Engineer: The target is a phage tail assembly protein from Campylobacterales, possibly just one domain, and the binder is an antibody Fv.

Target: MARKAKVIKFEEPIIVGGKEIKEVSMRVPKGKDLKAVSHIVDTHERDMTMVSNLCDLNATMNDFDEMDGKELQQLKKELIVFLT

Starting design: VH: QVQLQESGPGLVKPSETLSLTCAVSGYSITDDYYLGWIRQPPGKGLEWIGSIIGFEFTYYNPSLKSRVTISVDTSKNQFSLKLSSVTAADTAVYYCAGGRMGELGKENWGQGTLVTVSS VL: QSVLTQPPSVSAAPGQKVTISCSGSSSKKNLGLISWYQQLPGTAPKKLIYDSSKRPSGIPDRFSGSKSGTSATLGITGLQTGDEADYYCGTVDSGLIHVFGGGTKLEIK

Predicted structure:
């Protein structure tokens, strides 16, 4: 069975670009998604930029830095599930 | 079926570089790999050394990071470990492990190779 | 997660059941995804459980895994003498750093 995008519903909305977002759909990462961020040296920035791309968030690193830890961990956990 | 096999010198002198290669068969390394090295000192537990993921993204155990390099040679379908400035504490069985990205529920391990660090 | 703690050993008789615990270093941090490995004497580790509770193909259902916030448990029922081995838990954190527990020796008596 092919893996499919994961819908992540937030208990509290996240704020991206000043807008509230209650859920996202994270695409399954493919080689092109890794390639798109391969120029980024800092591994945290690289992984969060990949999350932003996979969820179509157009988020800045500041948006992630200001995000509540629970919702940030929901996003990170799903990336880890997809990669491992 | 994916198979992994370690190779390299079994004896390394202190202060030199430990260098191992893992040959991968049953799967062609392209851009969807998640591969790693783990070691186990005799009679001790497992210690993760590092991983390399597609497009050569590397992640290293913080305790070893300054001395570790993991790389992939896609033309040979192999990946490697270099551990610099070794001491007797680096004596261990070294395993390579992994598989395709997103499929580590089906990860494969090599049989392991003992590397002894001794004068 | 910097440390995973396991009991050094557990023992049980053939046919019985046993559990092996795996705890993180802080009671306030949730564990990430947990894997369990069996290492028979003289062999490479073999994955028994991934994603905290899933079994790879070929692993019998008498091996089970569970996770509750800060700890994880491997359960083994119907113990056989061939289950005598070292058992390791492992996790991957949000930075893709892997950590193993110290290992638990299962003795079948």
């Amino acid at each position: 069975m092919a893996r499919k995008a994961k819908v992540i519903k937030f208990e509290e909305p996240i704020i991206v670009g000043g807008k509230e977002i209650k859920e996202v759909s994270m695409r399954v990462p493919k080689g092109k998604d890794l390639k798109a961020v391969s120029h980024i040296v800092d591994t945290h920035e690289r992984d969060m930029t990949m999350v932003s791309n996979l969820c179509d968030l157009n988020a800045t690193m500041n948006d992630f830095d200001e995000m509540d830890g629970k919702e940030l961990q929901q996003l990170k956990k799903e990336l880890i599930v997809f990669l491992t | 079926q994916v198979q992994l096999q370690e190779s390299g010198p079994g004896l390394v002198k202190p202060s030199e570089t430990l260098s191992l290669t893992c040959a991968v068969s049953g799967y062609s390394i392209t851009d969807d790999y998640y591969l790693g090295w783990i070691r186990q000192p005799p009679g001790k537990g497992l210690e993760w050394i590092g991983s390399i993921i597609g497009f050569e993204f590397t992640y290293y155990n913080p305790s070893l990071k300054s001395r570790v390099t993991i790389s992939v040679d896609t033309s040979k379908n192999q990946f490697s470990l270099k551990l610099s400035s070794v001491t007797a504490a680096d004596t261990a069985v070294y395993y390579c492990a992994g598989g395709r990205m997103g499929e580590l529920g089906k990860e494969n391990w090599g049989q392991g190779t003992l590397v002894t660090v001794s004068s | 997660q910097s440390v995973l703690t396991q009991p050094p050993s557990v023992s049980a008789a053939p046919g019985q059941k046993v559990t092996i615990s795996c705890s993180g270093s802080s009671s306030k941090k949730n564990l990430g995804l947990i894997s369990w490995y069996q290492q028979l004497p003289g062999t490479a580790p073999k994955k028994l459980i991934y994603d905290s509770s899933k079994r790879p193909s070929g692993i019998p259902d008498r091996f089970s895994g569970s996770k509750s916030g800060t700890s994880a448990t491997l359960g083994i029922t119907g113990l056989q003498t061939g289950d005598e081995a070292d058992y390791y838990c492992g996790t991957v954190d949000s930075g893709l750093i892997h950590v193993f527990g110290g290992g638990t020796k299962l003795e079948i008596k």

How does it sit?

Analyst: All structures and binding effects here come from calculation, not experiment. Numbering runs sequentially along each chain. Heavy CDR-H2 lies against the target's helical stretch from G31 to D47. Heavy CDR-H3 hydrogen-bonds to the backbone of target L83 and T84, where the sequence ends, and the light chain covers target K76, I80 and V81.

Engineer: What does heavy G102T/L104Q with light D93N do?

Analyst: Predicted affinity falls sharply, and the candidate has no reliable pose. Heavy G102 and L104 originally bond backbone to backbone with target L83 and T84, respectively, while light D93 only grazes target I80. Disturbing that pairing may be the cost, but no single change can be blamed.

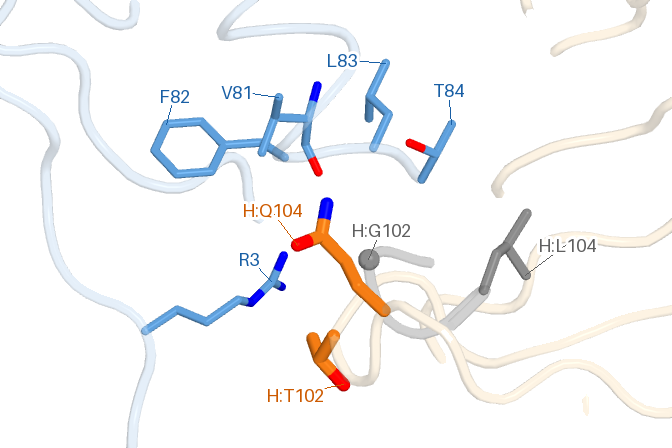
Heavy G102T/L104Q is overlaid on the earlier pose near target L83 and T84, with old side chains gray, new ones orange and target residues blue. Here and below, any dashes link polar atoms that lie close in one sampled model; a bond that most other predictions lack is treated as absent in the text.

Engineer: And heavy G102Y alone?

Analyst: It underperforms in silico. Glycine's backbone bond to target L83 gives way to an uncertain pose. Close backbone pairing probably leaves little room for a ring, or needs glycine's flexibility.

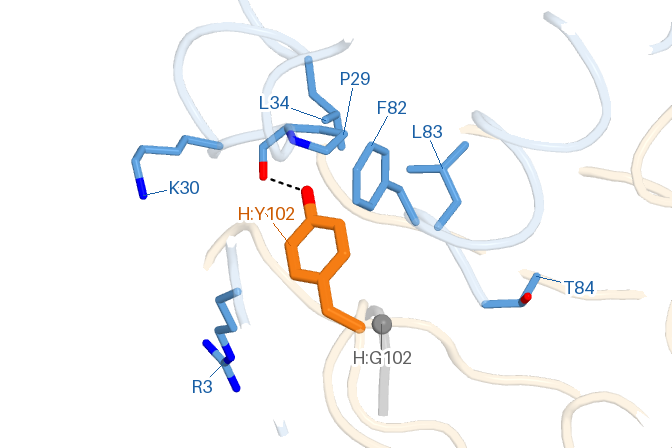
Heavy G102Y is shown with target F82, L83 and T84.

Engineer: What about light L33D, in CDR-L1?

Analyst: Predicted affinity holds steady. Leucine rests against target V81, whereas aspartate hardly reaches it, so this hydrophobic contact seems to contribute little.

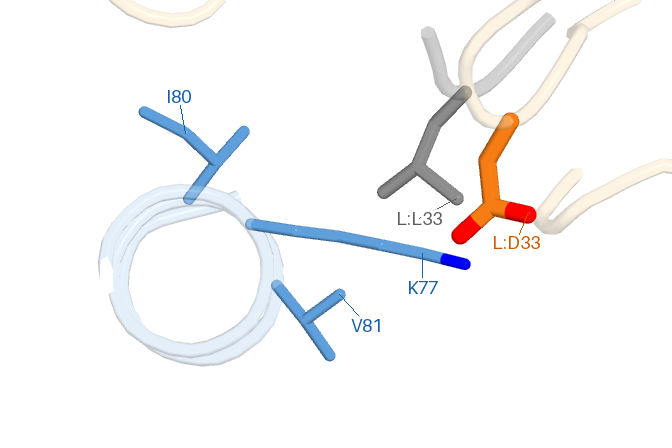
Light L33D is shown with target K77, I80 and V81.

Engineer: How does heavy F57E fare?

Analyst: It is predicted to weaken binding greatly. Phenylalanine lies across target L34, V37, S38 and R46, and with glutamate no dependable pose emerges. Despite the nearby arginine, this largely nonpolar patch probably suits a ring better than a charge.

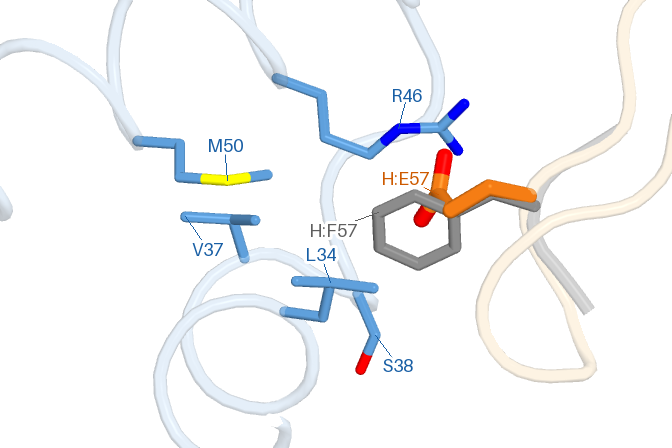
Heavy F57E is overlaid on the earlier pose near target L34, V37 and R46.

Engineer: And heavy F55S, in the same loop?

Analyst: The candidate underperforms badly in silico. The ring covers target G31, L34 and K35, while the serine version cannot be placed reliably. Serine is presumably too small and polar to cover that surface.

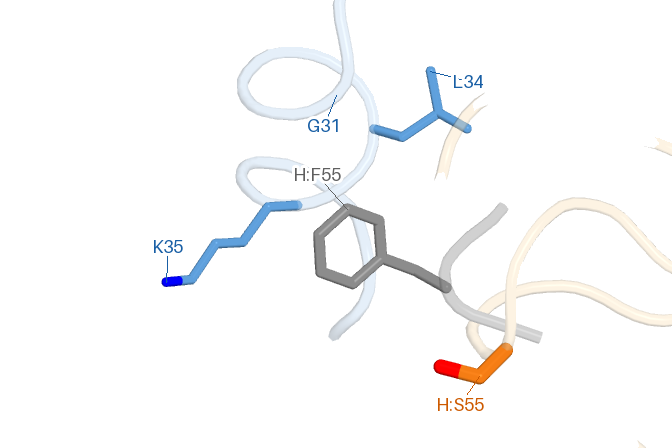
Heavy F55S is overlaid on the earlier pose near target G31, L34 and K35.

Engineer: What comes of light L96F, in CDR-L3?

Analyst: It performs about the same in silico. Leucine touches target I80, and phenylalanine also reaches D47, L79 and L83. The wider contact brings no clear gain, so the starting design remains the running best.

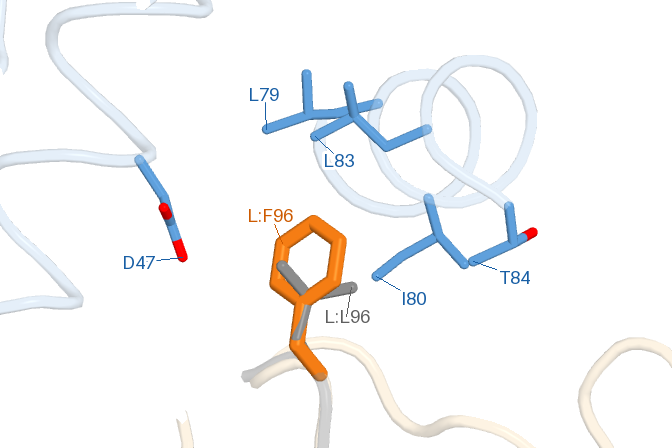
Light L96F is shown with target D47, L79, I80 and L83.

Engineer: What about light N30W, in CDR-L1?

Analyst: Predicted affinity rises, making this the running best. Asparagine has no lasting target contact, but tryptophan lies against target K77 and I80, and light L33 now meets I80 too. The broad indole plausibly shields isoleucine and the lysine's hydrocarbon stem from water.

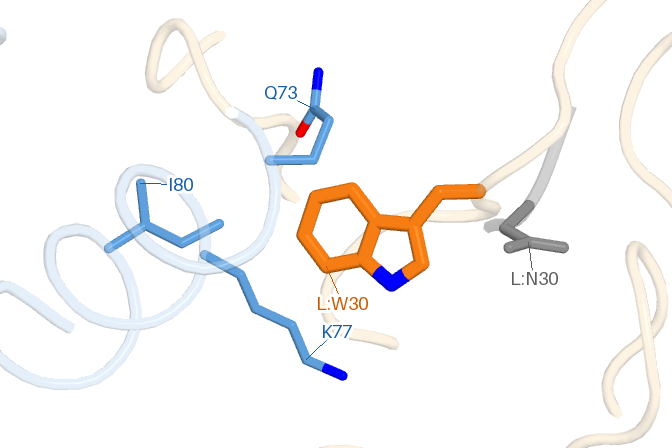
Light N30W is shown with target Q73, K77 and I80.

Engineer: On that background, what does heavy M101V/G102L with light S94K do?

Analyst: It is predicted to weaken binding severely, leaving the pose unresolved. In the running best, heavy M101 nestles against target L34 and L83, heavy G102 bonds to L83's backbone, and light S94 touches target K76. Crowding at heavy 102 or repulsion between lysines could contribute, but the effects cannot be separated.

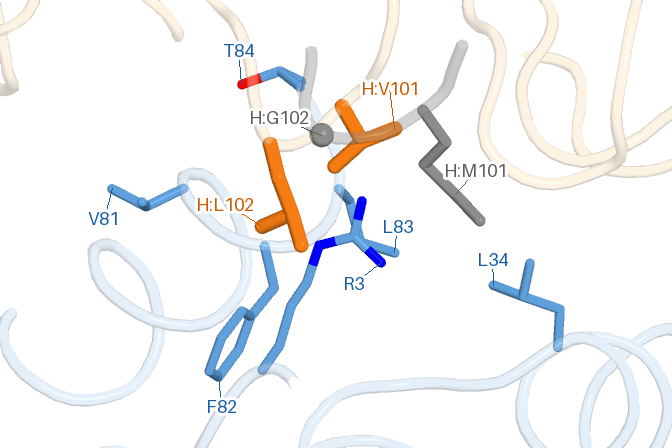
Heavy M101V/G102L is shown with target L34, F82 and L83.

Engineer: And heavy E103L?

Analyst: Predicted affinity falls. Glutamate only brushes target T84 in the running best, and the leucine version makes a backbone bond there. However, heavy Y34 loses target L83 and heavy Y59 loses target T43, suggesting an unfavorable shift across the interface.

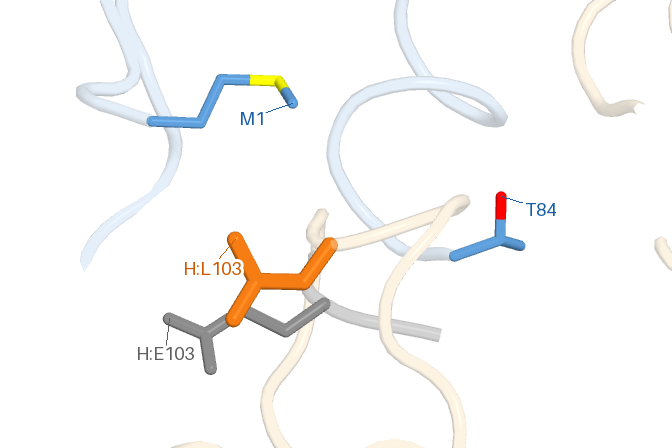
Heavy E103L is shown with target M1 and T84.

Engineer: How about heavy Y59K, in CDR-H2?

Analyst: It underperforms by a wide margin in silico. Tyrosine touches target T43 and hydrogen-bonds to D47, while lysine yields no trustworthy pose. It could in principle pair with D47, but neighboring target R46 may repel it.

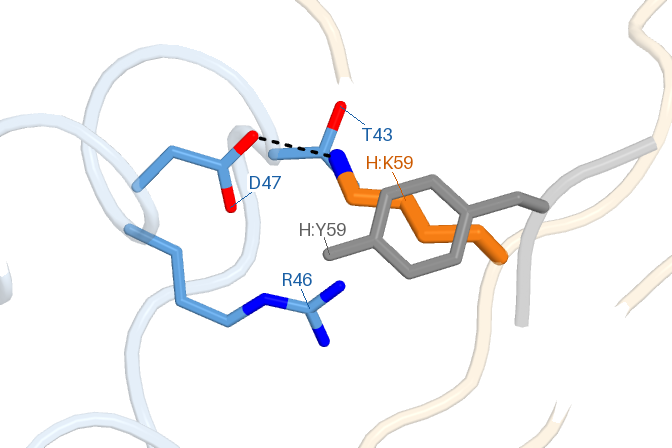
Heavy Y59K is shown with target T43, R46 and D47.

Engineer: What happens with heavy M101L?

Analyst: Predicted affinity is essentially unchanged, and methionine stays. Leucine keeps the contacts with target L34 and L83, so either hydrophobic side chain seems adequate, although heavy Y59 loses its bond to target D47 and light W30 slips off target I80.

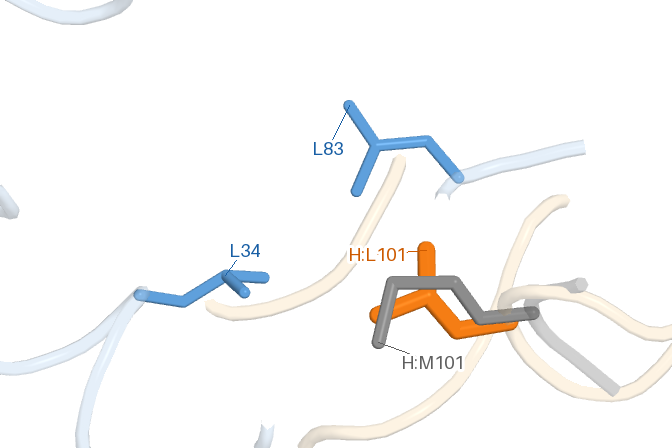
Heavy M101L is shown with target L34 and L83.

Engineer: And heavy Y59L?

Analyst: Predicted affinity falls steeply, with no settled pose. Leucine cannot reproduce tyrosine's hydrogen bond to target D47, and probably suits these charged surroundings poorly.

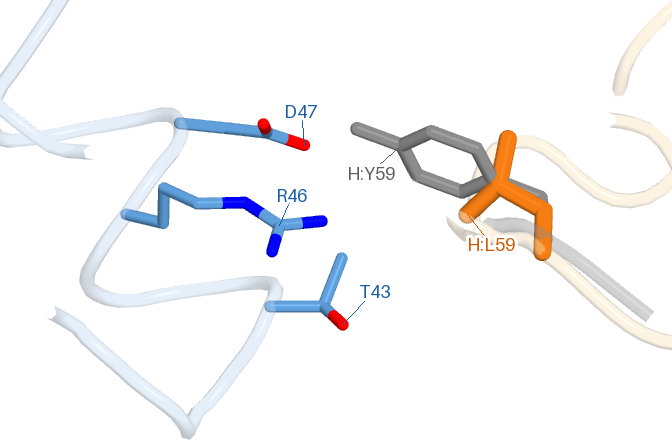
Heavy Y59L is overlaid on the earlier pose near target T43, R46 and D47.

Engineer: What does heavy F57Y do?

Analyst: It is predicted to strengthen binding, and joins light N30W in the running best. The ring keeps target L34, V37 and R46, trades S38 for M50, and gains a hydrogen bond to D47. Adding a hydroxyl while preserving the aromatic face likely explains the benefit. Nearby, heavy D31 gains target G31 and heavy I53 gains L34 and L83, while heavy F55 leaves L34 and K35.

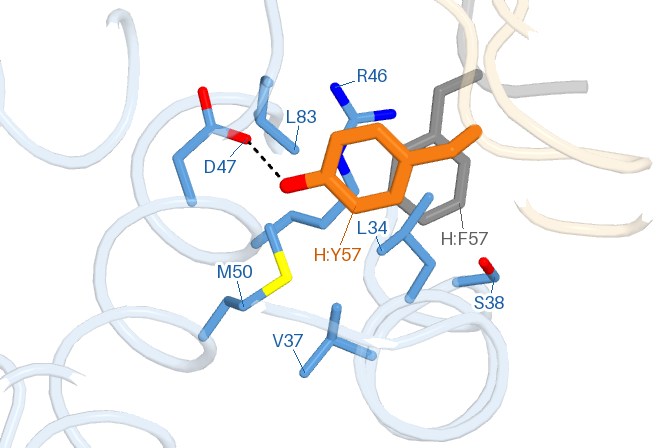
Heavy F57Y is shown with target L34, V37, R46, D47 and M50.

Engineer: What about heavy I53D/Y57R with light L96E?

Analyst: The candidate underperforms drastically in silico, without a credible pose. Each change puts a charge where a side chain meets nonpolar target surface: heavy I53 at L34 and L83, heavy Y57 at L34, V37 and M50, and light L96 at I80 and L83. Burying charges is probably costly, though their individual shares are unknown.

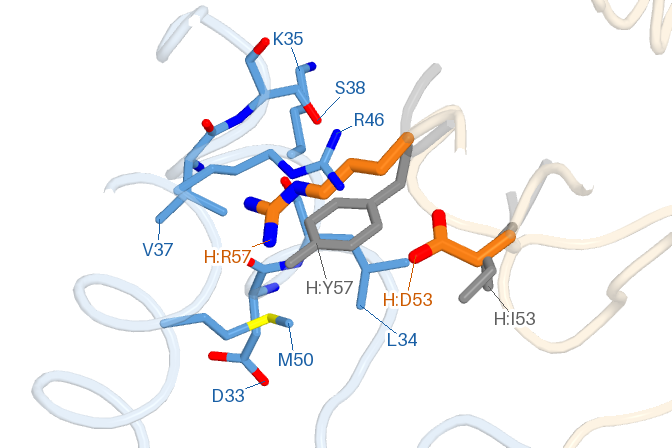
Heavy I53D/Y57R is overlaid on the earlier pose near target L34, V37 and M50.

Engineer: How does heavy Y59N compare?

Analyst: Predicted affinity stays level, so the change is not kept here. Tyrosine's bond to target D47 gives way to asparagine's bond to R46. Heavy Y57 gains target L83, while heavy G102 and L104 lose their backbone bonds. Unlike lysine or leucine, asparagine preserves neutral hydrogen bonding, which may be enough, especially now that heavy Y57 engages D47.

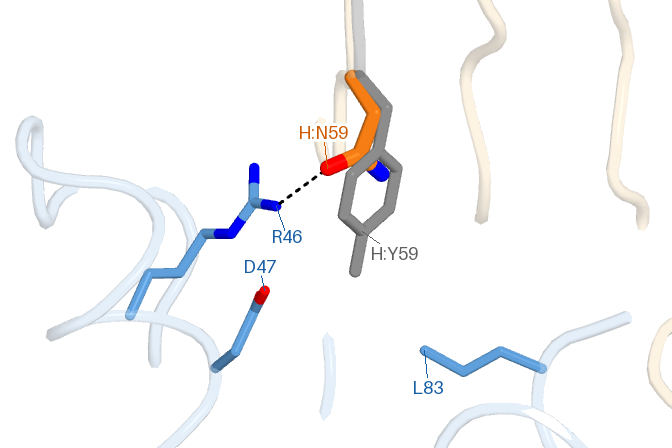
Heavy Y59N is shown with target R46, D47 and L83.

Engineer: And heavy Y34S, in CDR-H1?

Analyst: It is predicted to weaken binding greatly. Tyrosine now only skims target L83 and T84, whereas serine bonds to L83's backbone and touches T84. Heavy F55 and L104 gain contacts with target K35 and V81, respectively, but heavy I53 loses L34, and heavy G102 and L104 lose their backbone bonds. The ring may support the surrounding loops, though the contacts do not fully explain so large a loss.

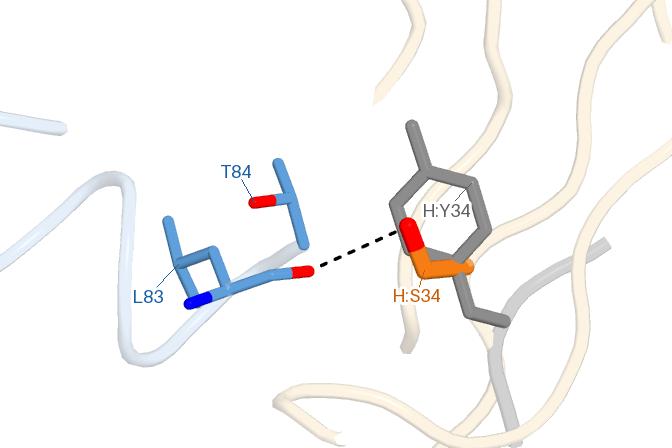
Heavy Y34S is shown with target L83 and T84.

Engineer: What about heavy Y57N?

Analyst: Predicted affinity falls dramatically, and the pose becomes unreliable. Asparagine can hydrogen-bond, but cannot span target L34, V37, R46 and M50 as tyrosine does. As with glutamate, the missing ring is the likely problem.

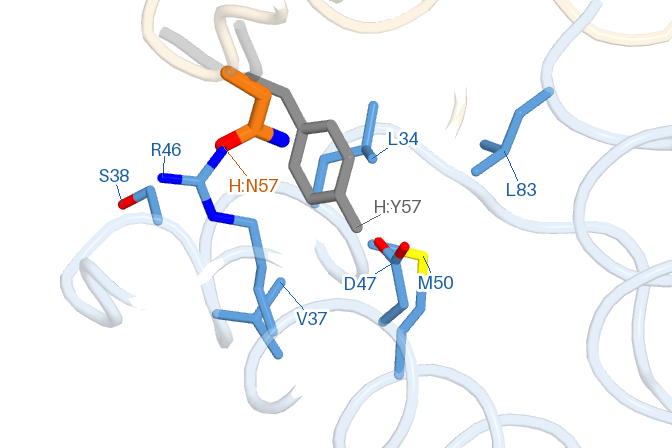
Heavy Y57N is shown with target L34, V37, R46 and M50.

Engineer: What does heavy I53Y/Y59N/L104R do?

Analyst: It outperforms the running best in silico and replaces it. Heavy Y53 keeps target L83 and trades L34 for T84, while heavy N59 bonds to R46 instead of D47. Heavy R104 still touches target T84, but exchanges the backbone bond there for a bond to V81's backbone. Heavy D31 gains a bond to target G31's backbone, and heavy G102 loses its bond to L83. Since Y59N alone is neutral, the gain may come from the other changes or the combination.

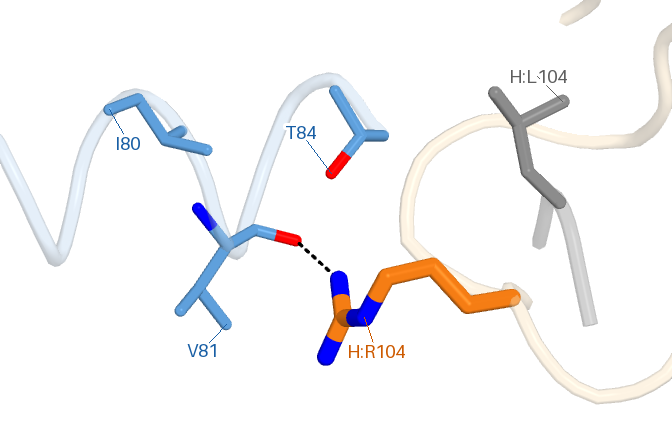
Heavy L104R is shown with target I80, V81 and T84.

Engineer: Which design comes out best overall?

Analyst: That last candidate, carrying heavy I53Y/F57Y/Y59N/L104R and light N30W. It far outperforms the start in silico, with a confidently modelled interface.

Final design: VH: QVQLQESGPGLVKPSETLSLTCAVSGYSITDDYYLGWIRQPPGKGLEWIGSIYGFEYTNYNPSLKSRVTISVDTSKNQFSLKLSSVTAADTAVYYCAGGRMGERGKENWGQGTLVTVSS VL: QSVLTQPPSVSAAPGQKVTISCSGSSSKKWLGLISWYQQLPGTAPKKLIYDSSKRPSGIPDRFSGSKSGTSATLGITGLQTGDEADYYCGTVDSGLIHVFGGGTKLEIK

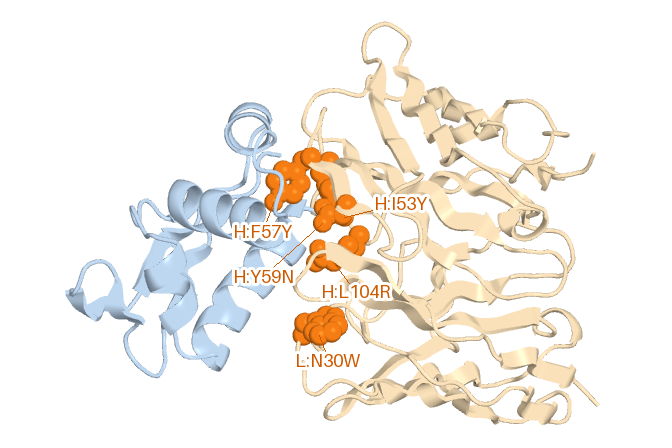
The whole final complex shows the target in pale blue, the binder in pale orange and side chains that differ from the start as orange spheres.

Engineer: So what does this target want from a binder?

Analyst: The predictions favor an aromatic ring at heavy 57, preferably tyrosine, covering target L34, V37, R46 and M50 while bonding to D47. Beside it, heavy 59 suits a neutral hydrogen-bonding side chain: tyrosine, or asparagine alongside Y57. They also favor methionine or leucine at heavy 101, against target L34 and L83, and glycine at heavy 102, whose backbone pairs with target F82 and T84 in the final model.

Heavy Y53 and R104 suit the target's end as part of their combination. Light V92 and L96 cover target I80, and tryptophan is favored at light 30, although its contacts do not persist in the final model.

The predictions argue against replacing heavy Y34 or F55 with serine, adding bulk at heavy 102, putting leucine at heavy 103 or lysine or leucine at heavy 59, and placing charges on the nonpolar surface around target L34 and L83.